A binder for this site on the DUF695 domain-containing protein from Dyadobacter has to meet two kinds of chemistry. The target's strands expose a largely apolar surface, including Val41, Val88, Ala90, Val127, Phe138 and Met140, while the loops around them carry Tyr92 and polar groups such as Asp38, Gln124 and Asp125.

Target sequence: MNEPFYEFTILDEAHRFDFVSVGKENIPKRIVYFTTRDPFVVTLTLGNPLENGDLDVHSIDDNGDRNKILATVMQSIRIFLNFNPQTVVAFYGSSPSRTRLYKMVISRELNQLSDRYVIHGGNQDGVEIFSPKGEYDFFMISRKNI

The starting design is a helical minibinder of 67 residues: MNRKERLLEEIEEEVDEAEEVGDEKAERMFSNLKSKVEGSDDDSDETIRFFEPILSVMVEFKEFRNR

Folding the sequences together gives this model.
């Protein structure tokens, strides 16, 4: 990963990553890998932790660091898949702009990622191997050759 | 019922639910997946294991979008 990213605290056997977005104000952030009915699929959610332990995925924060935050998410995926090499990580933006930023980050790092990972993008027409030219609503990433 | 037949039944249930509630995007997405599974010449467990996570992700995404 060549993009700058935030350092994070790793919790819950790499299912939770806590970090702080630094800028105009310091904003706590959390990445959670939620289990699904499928034992080989988790969903990745990025949000702001609330006092009750829930995640706020809809707050608009303006530290001007969206690329750095998303690079932090991508670094957490690498660590999660090291601990869970048979699992598929699904993720999607809470907004079209976050989904577009995921696409941009993946596109930038694609050559480095493709050595170890298989990345798919999907929409209402189906799922395909990720392409920078594609139009996607959700993404899937997993370890290559596992 | 075999693993491929079970997968196709699950996808058809998602198609039927999408049609019933008028969710055209979900209907198209699951119908296209059904066609790909039906069109697969390879019924091996390895091939079916490729499609199962895709179905699971599509279900999670549909539920997220509908919240």

Its third helix lies across the target's strands, and its second meets the loop bearing Gln124. All structures and outcomes here are computed, and none has been checked by experiment. Each variant is made from the parent sequence, meaning the best design so far, and its mutations carry forward only if it comes out ahead.

## Lys25 to Asn

Lys25, in the binder's second helix, only grazes target Gln124. Mutating it to Asn leaves the prediction about level, and Lys stays. Asn makes the same marginal contact, so there seems to be little gained or lost.

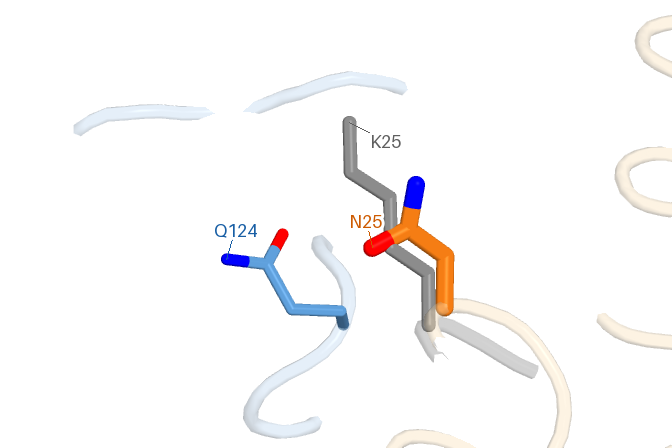
Lys25 to Asn beside target Gln124, with the old side chain gray, the new one orange and the target blue. Each close-up shows one of several predicted models, with close polar atoms joined by dashes; the discussion ignores those that don't recur across predictions.

## Ile54 to Met

In the third helix, Ile54 rests against target Val127 and Met140. The Met variant is a poorer predicted binder. It keeps both partners and reaches target His120, while binder Phe64 loses touch with target Ser94. A longer, more flexible side chain may seat the helix less well, even though it touches more.

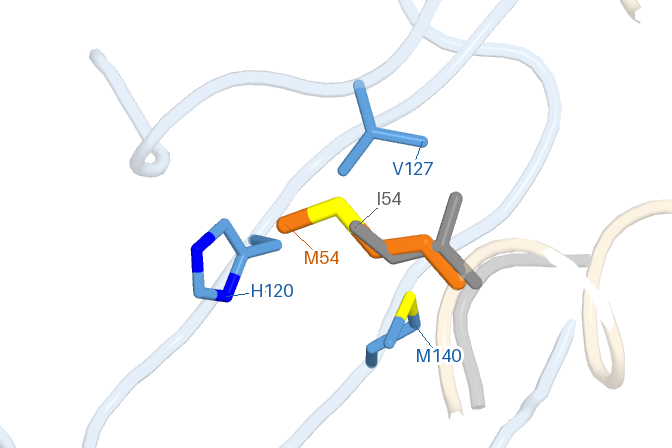
Ile54 to Met, with target His120, Val127 and Met140.

## Ile54 to Val and Phe61 to Tyr

This variant shortens Ile54 over target Val127 and Met140, and adds a hydroxyl to Phe61, which lies among target Tyr92, Asp137 and Phe138. The predicted effect is positive, and both mutations enter the parent sequence. Each new residue keeps the old partners, and binder Phe50 now meets target Val127. The smaller Val may let the helix settle more comfortably, but this pairing cannot separate the two contributions.

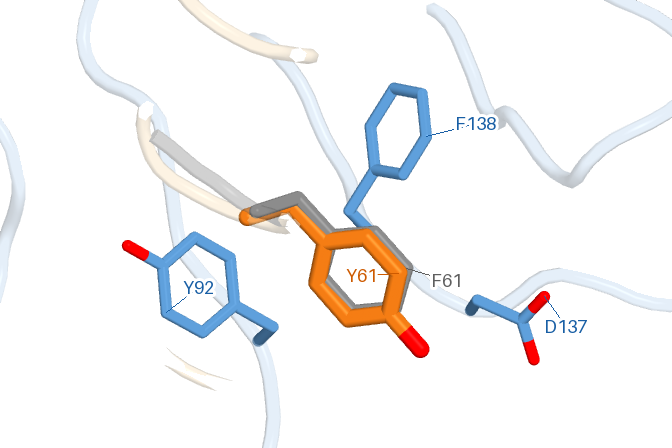
Phe61 to Tyr, with target Tyr92, Asp137 and Phe138.

## Glu60 to Asp

Binder Glu60 lies against target Thr36 and Thr43, and Asp offers the same charge with one methylene fewer. The variant comes out behind in the prediction. Asp hydrogen-bonds to target Tyr92 but no longer reaches Thr36, and binder Ser56 loses its hold on target Asp38. Charge alone is apparently not enough here.

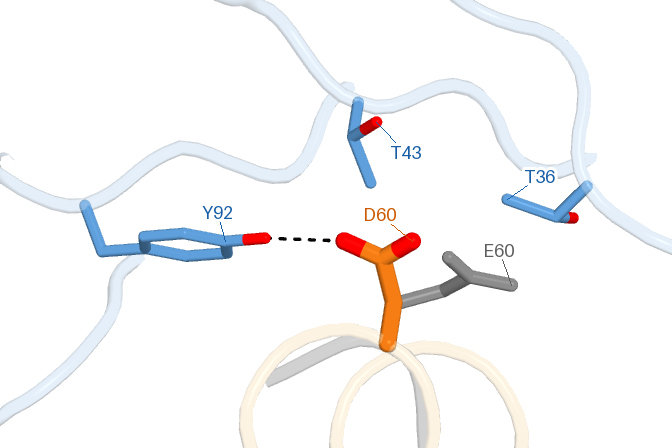
Glu60 to Asp, with target Thr36, Thr43 and Tyr92.

## Glu52 to Ala and Glu60 to Arg

Two acids leave the third helix: Glu52, which just brushes target Asp38, and Glu60, beside target Thr36 and Thr43. Together the mutations have a negative predicted effect. Ala remains peripheral, while Arg keeps both threonine contacts and hydrogen-bonds to target Thr43 and the Thr35 backbone. These contacts do not explain the decline.

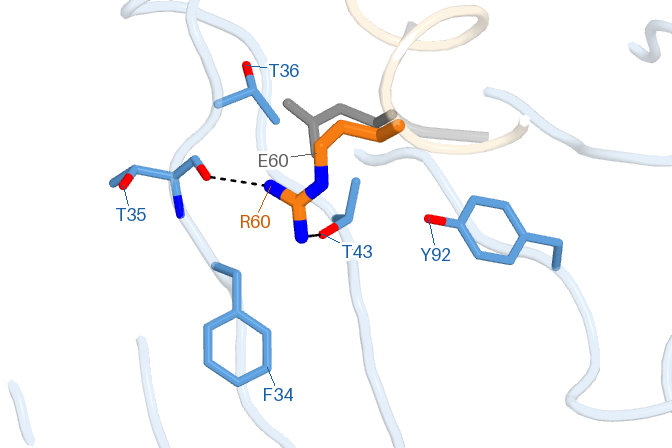
Glu60 to Arg, with target residues including Thr35, Thr36 and Thr43.

## Met29 to Ser and Ser56 to His

Binder Met29 leans on target Gln124, while Ser56 hydrogen-bonds to target Asp38 and touches Val41. Replacing both gives a poorer predicted binder. Ser29 adds a hydrogen bond to the Gln124 backbone, and His56 keeps the bond to Asp38 but loses Val41. Binder Phe50, Met58 and Phe64 also shed contacts, perhaps because the larger His shifts their helix, though either mutation could be responsible.

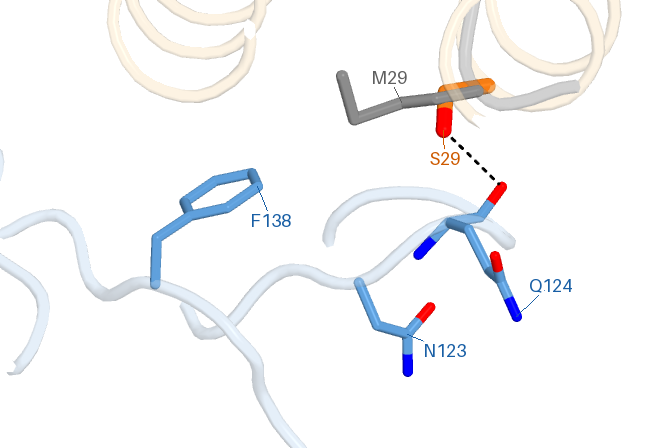
Met29 to Ser, with target Asn123, Gln124 and Phe138.

## Ser56 to Ala

This mutation removes the hydroxyl through which Ser56 bonds to target Asp38. The predicted effect is neutral, so Ser is retained. Ala still fits against target Asp38 and Val41, suggesting that a compact shape matters more here than the hydrogen bond.

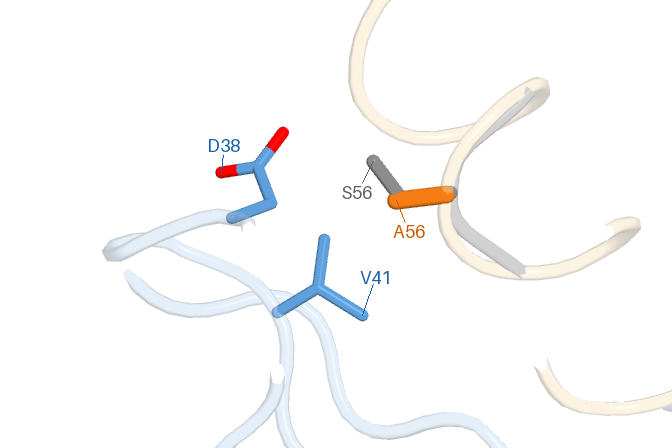
Ser56 to Ala, with target Asp38 and Val41.

## Met29 to Phe

An aromatic ring replaces the flexible Met29 next to target Gln124. This variant falls far behind in the prediction. Phe touches target Asn123, Gln124 and Phe138, but binder Met58 parts from target Gly126, and binder Phe50 from target Val127. A rigid ring may be hard to accommodate beside this loop without disturbing its neighbours.

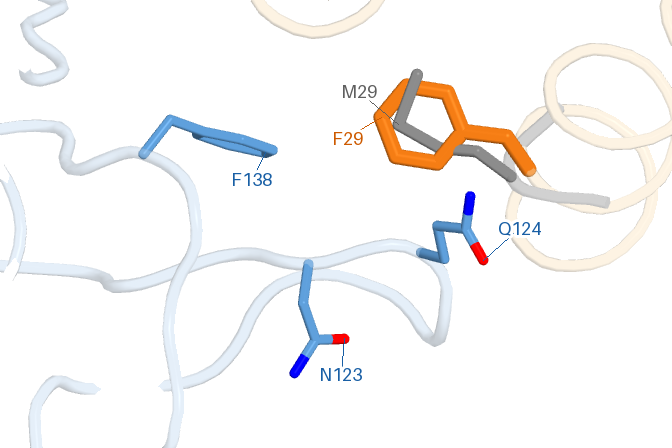
Met29 to Phe, with target Asn123, Gln124 and Phe138.

## Arg28 to Pro

Binder Arg28 runs alongside target Gln124 and forms a salt bridge with Asp125. With Pro in its place the prediction is essentially unchanged, and the parent sequence stands. Pro loses the bridge and scarcely reaches Gln124. Since it also tends to disrupt helices, its tolerance suggests that the modelled interface depends little on this position.

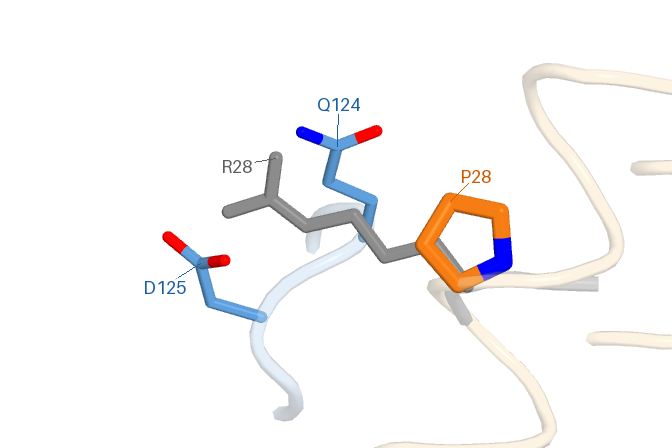
Arg28 to Pro, with target Gln124 and Asp125.

## Phe64 to Asn

Near the end of the third helix, Phe64 lies against target Tyr92 and Ser94. Exchanging it for Asn has a strongly negative predicted effect. Asn still touches Tyr92 and hydrogen-bonds to it, but loses Ser94. A small amide probably cannot replace the broad apolar face that a phenyl ring presents to a tyrosine.

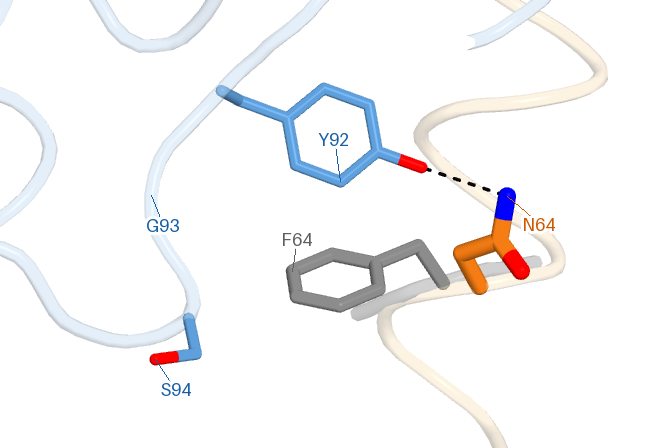
Phe64 to Asn, with target Tyr92, Gly93 and Ser94.

## Asn32 to Tyr and Glu60 to Leu

Binder Asn32 hydrogen-bonds to the backbone of target Gln124, and Glu60 spans target Thr36 and Thr43. The double mutation comes out behind in the prediction. Tyr reaches along to target Asp125 and Gly126 and bonds to the Val127 backbone, while Leu retains only Thr36. Binder Ser56 and Met58 lose target Val41 and Phe138, respectively. Reduced coverage of the strands may be the cost, but it cannot be assigned to either mutation alone.

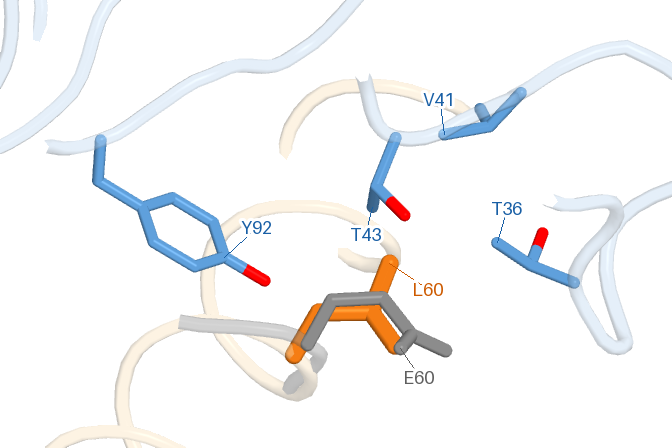
Glu60 to Leu, with target Thr36, Val41, Thr43 and Tyr92.

## Met58 to Tyr

Met58 sits in the third helix against target Gly126 and Phe138. Tyr here makes a poorer predicted binder, although it keeps Phe138 and hydrogen-bonds to the target backbone at Asn123 and Gly126. Those bonds may not repay the cost of taking a hydroxyl out of water and fitting a ring where a pliable chain lay.

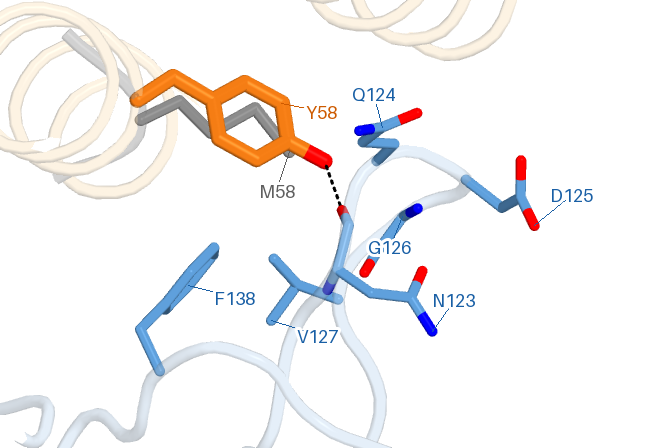
Met58 to Tyr, with target Asn123 through Val127 and Phe138.

## Lys25 to Thr and Ser56 to Tyr

Binder Lys25 has only a glancing contact with target Gln124, whereas Ser56 is tucked against target Asp38 and Val41. The predicted effect of changing both is strongly negative. Thr makes fuller contact with Gln124; Tyr lies against target Arg37 and Asp38, giving up Val41 and the hydrogen bond. Given the His and Ala results, bulk at position 56 is a plausible cause, though it is not isolated.

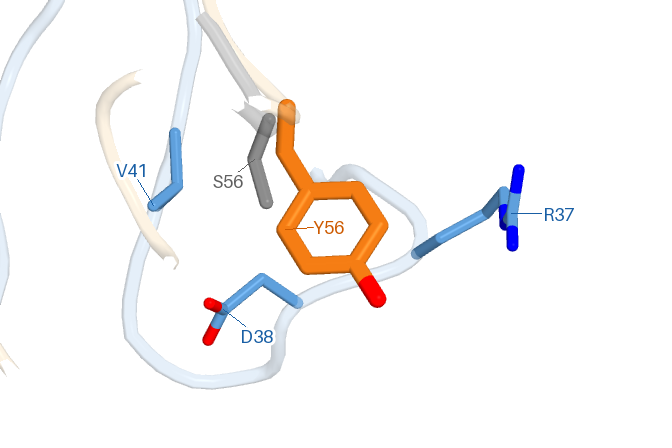
Ser56 to Tyr, with target Arg37, Asp38 and Val41.

## Lys25 to Tyr

Lys25, still at the fringe of target Gln124, now becomes aromatic. The variant is a better predicted binder and becomes the parent sequence. Tyr contacts target Asn123, Gln124 and Asp137, hydrogen-bonding to the Gln124 backbone and to Asp137. Binder Met29 also gains a backbone-to-backbone bond with Gln124 and a contact with target Phe138. The ring and its hydroxyl appear to anchor the second helix against the loop, which the shorter Asn does not achieve.

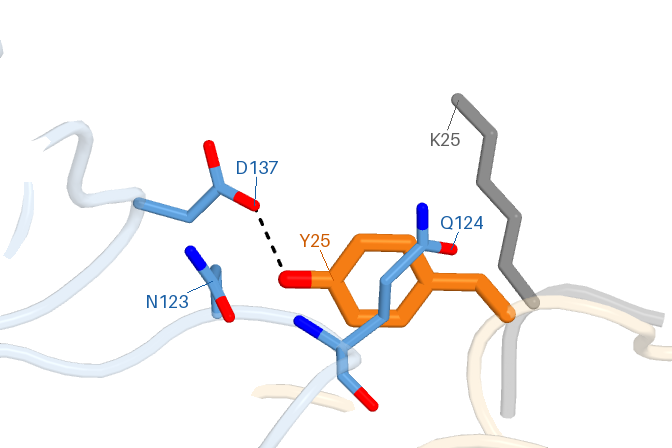
Lys25 to Tyr, with target Asn123, Gln124 and Asp137.

## Pro53 to Ile

Pro53, within the third helix, touches target Val88. The Ile variant comes out ahead in the prediction, and the mutation is carried forward. Ile covers target Val41 as well as Val88, and binder Arg49 gains a salt bridge with target Asp38. A branched hydrocarbon suits these valines, and restoring a backbone NH may help the helix. Binder Phe50 loses target Val127 here too, so that contact is unlikely to explain the earlier outcomes by itself.

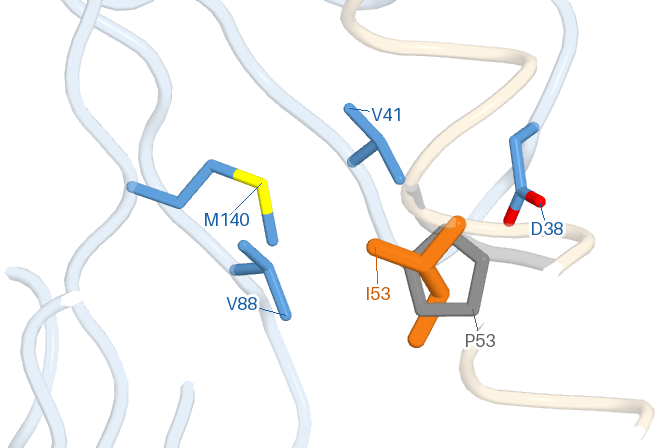
Pro53 to Ile, with target Asp38, Val41, Val88 and Met140.

## Tyr25 to Thr and Glu60 to Tyr

Binder Tyr25 links target Gln124 and Asp137, while Glu60 rests on target Thr36 and Thr43. Mutating both yields a much poorer predicted binder. Tyr60 keeps the threonines and bonds to the backbone of target Arg37, but Thr25 hardly reaches Gln124, and Met29 loses its recently gained contacts. Loss of the Tyr25 anchor probably contributes, although position 60 may share the blame.

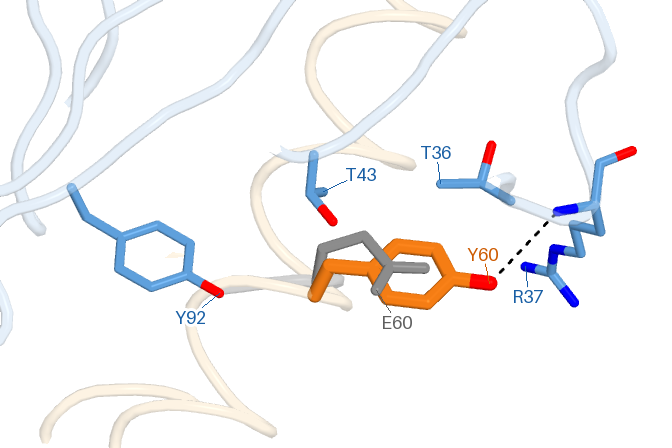
Glu60 to Tyr, with target Thr36, Arg37, Thr43 and Tyr92.

## Tyr61 to Phe

This reversal takes the hydroxyl off Tyr61, amid target Tyr92, Asp137 and Phe138. The prediction hardly moves, and Tyr stays. Phe keeps the same partners, so the ring seems to do the work. That points to Val54 as the source of the earlier paired gain, with the caveat that the surrounding sequence has since changed.

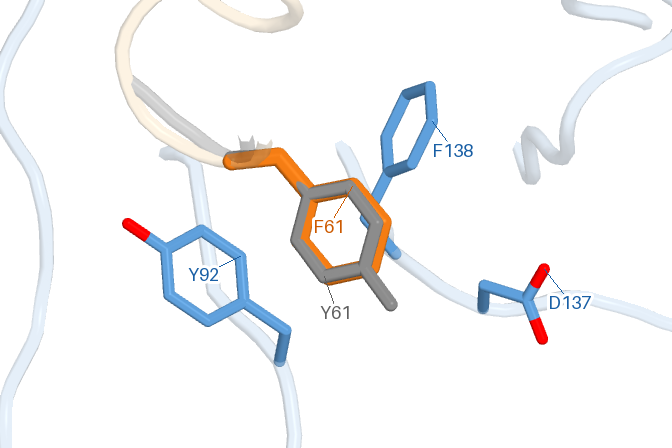
Tyr61 to Phe, with target Tyr92, Asp137 and Phe138.

## Arg28 to His

His replaces Arg28, which contacts target Gln124 and pairs with Asp125. The variant draws level with the parent sequence in the prediction and is not adopted. His keeps Gln124 but forms no salt bridge. As with Pro, the ion pair looks dispensable, perhaps because water competes well for these charges.

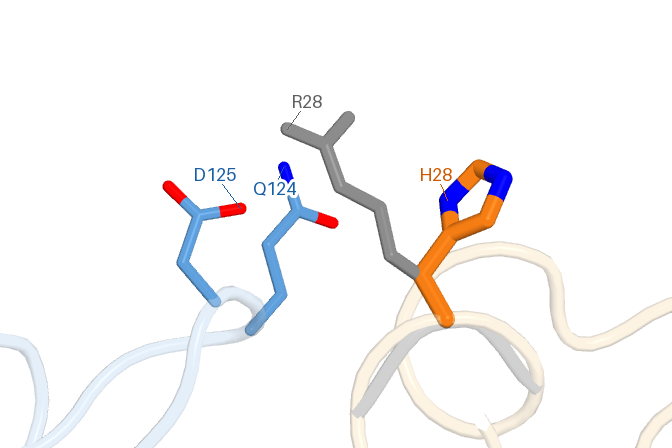
Arg28 to His, with target Gln124 and Asp125.

## What the predictions favor

The best design carries Lys25 to Tyr, Pro53 to Ile, Ile54 to Val and Phe61 to Tyr. It is a far better predicted binder than the starting design, and its interface is modelled with confidence.

Final sequence: MNRKERLLEEIEEEVDEAEEVGDEYAERMFSNLKSKVEGSDDDSDETIRFFEIVLSVMVEYKEFRNR

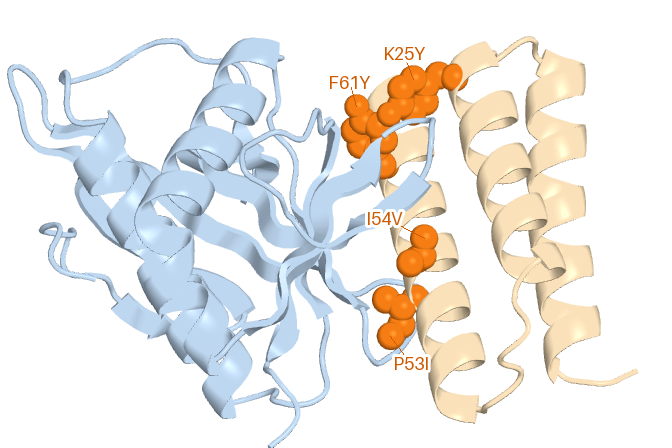
The final complex, with the target pale blue, the binder pale orange and the side chains that differ from the start as orange spheres.

The predictions favor a helix that lays compact, branched apolar residues on the target's strands: Ile53 over target Val41 and Val88, and Val54 over target Val127 and Met140. Binder Val57 covers target Ala90, Phe138 and Met140, though it is never varied. Beside target Tyr92 they favor aromatic rings, with Phe at binder position 64 and either Phe or Tyr at 61. On the second helix, Tyr25 supplies the reach and hydrogen bonding to engage both target Gln124 and Asp137.

Elsewhere on the binder, flexible Met is preferred to the aromatic residues tried at 29 and 58. Position 56 does best with Ser or Ala and position 60 with Glu, although much of that evidence comes from paired mutations, and position 28 is permissive. The changes to avoid are lengthening residue 54 to Met, shortening Glu60 to Asp, trading the Phe64 ring for a small polar group, and probably adding bulk at 56. Several variants gain hydrogen bonds and still fall behind in the prediction, so a new polar contact seems worth having only when the fit around it is preserved.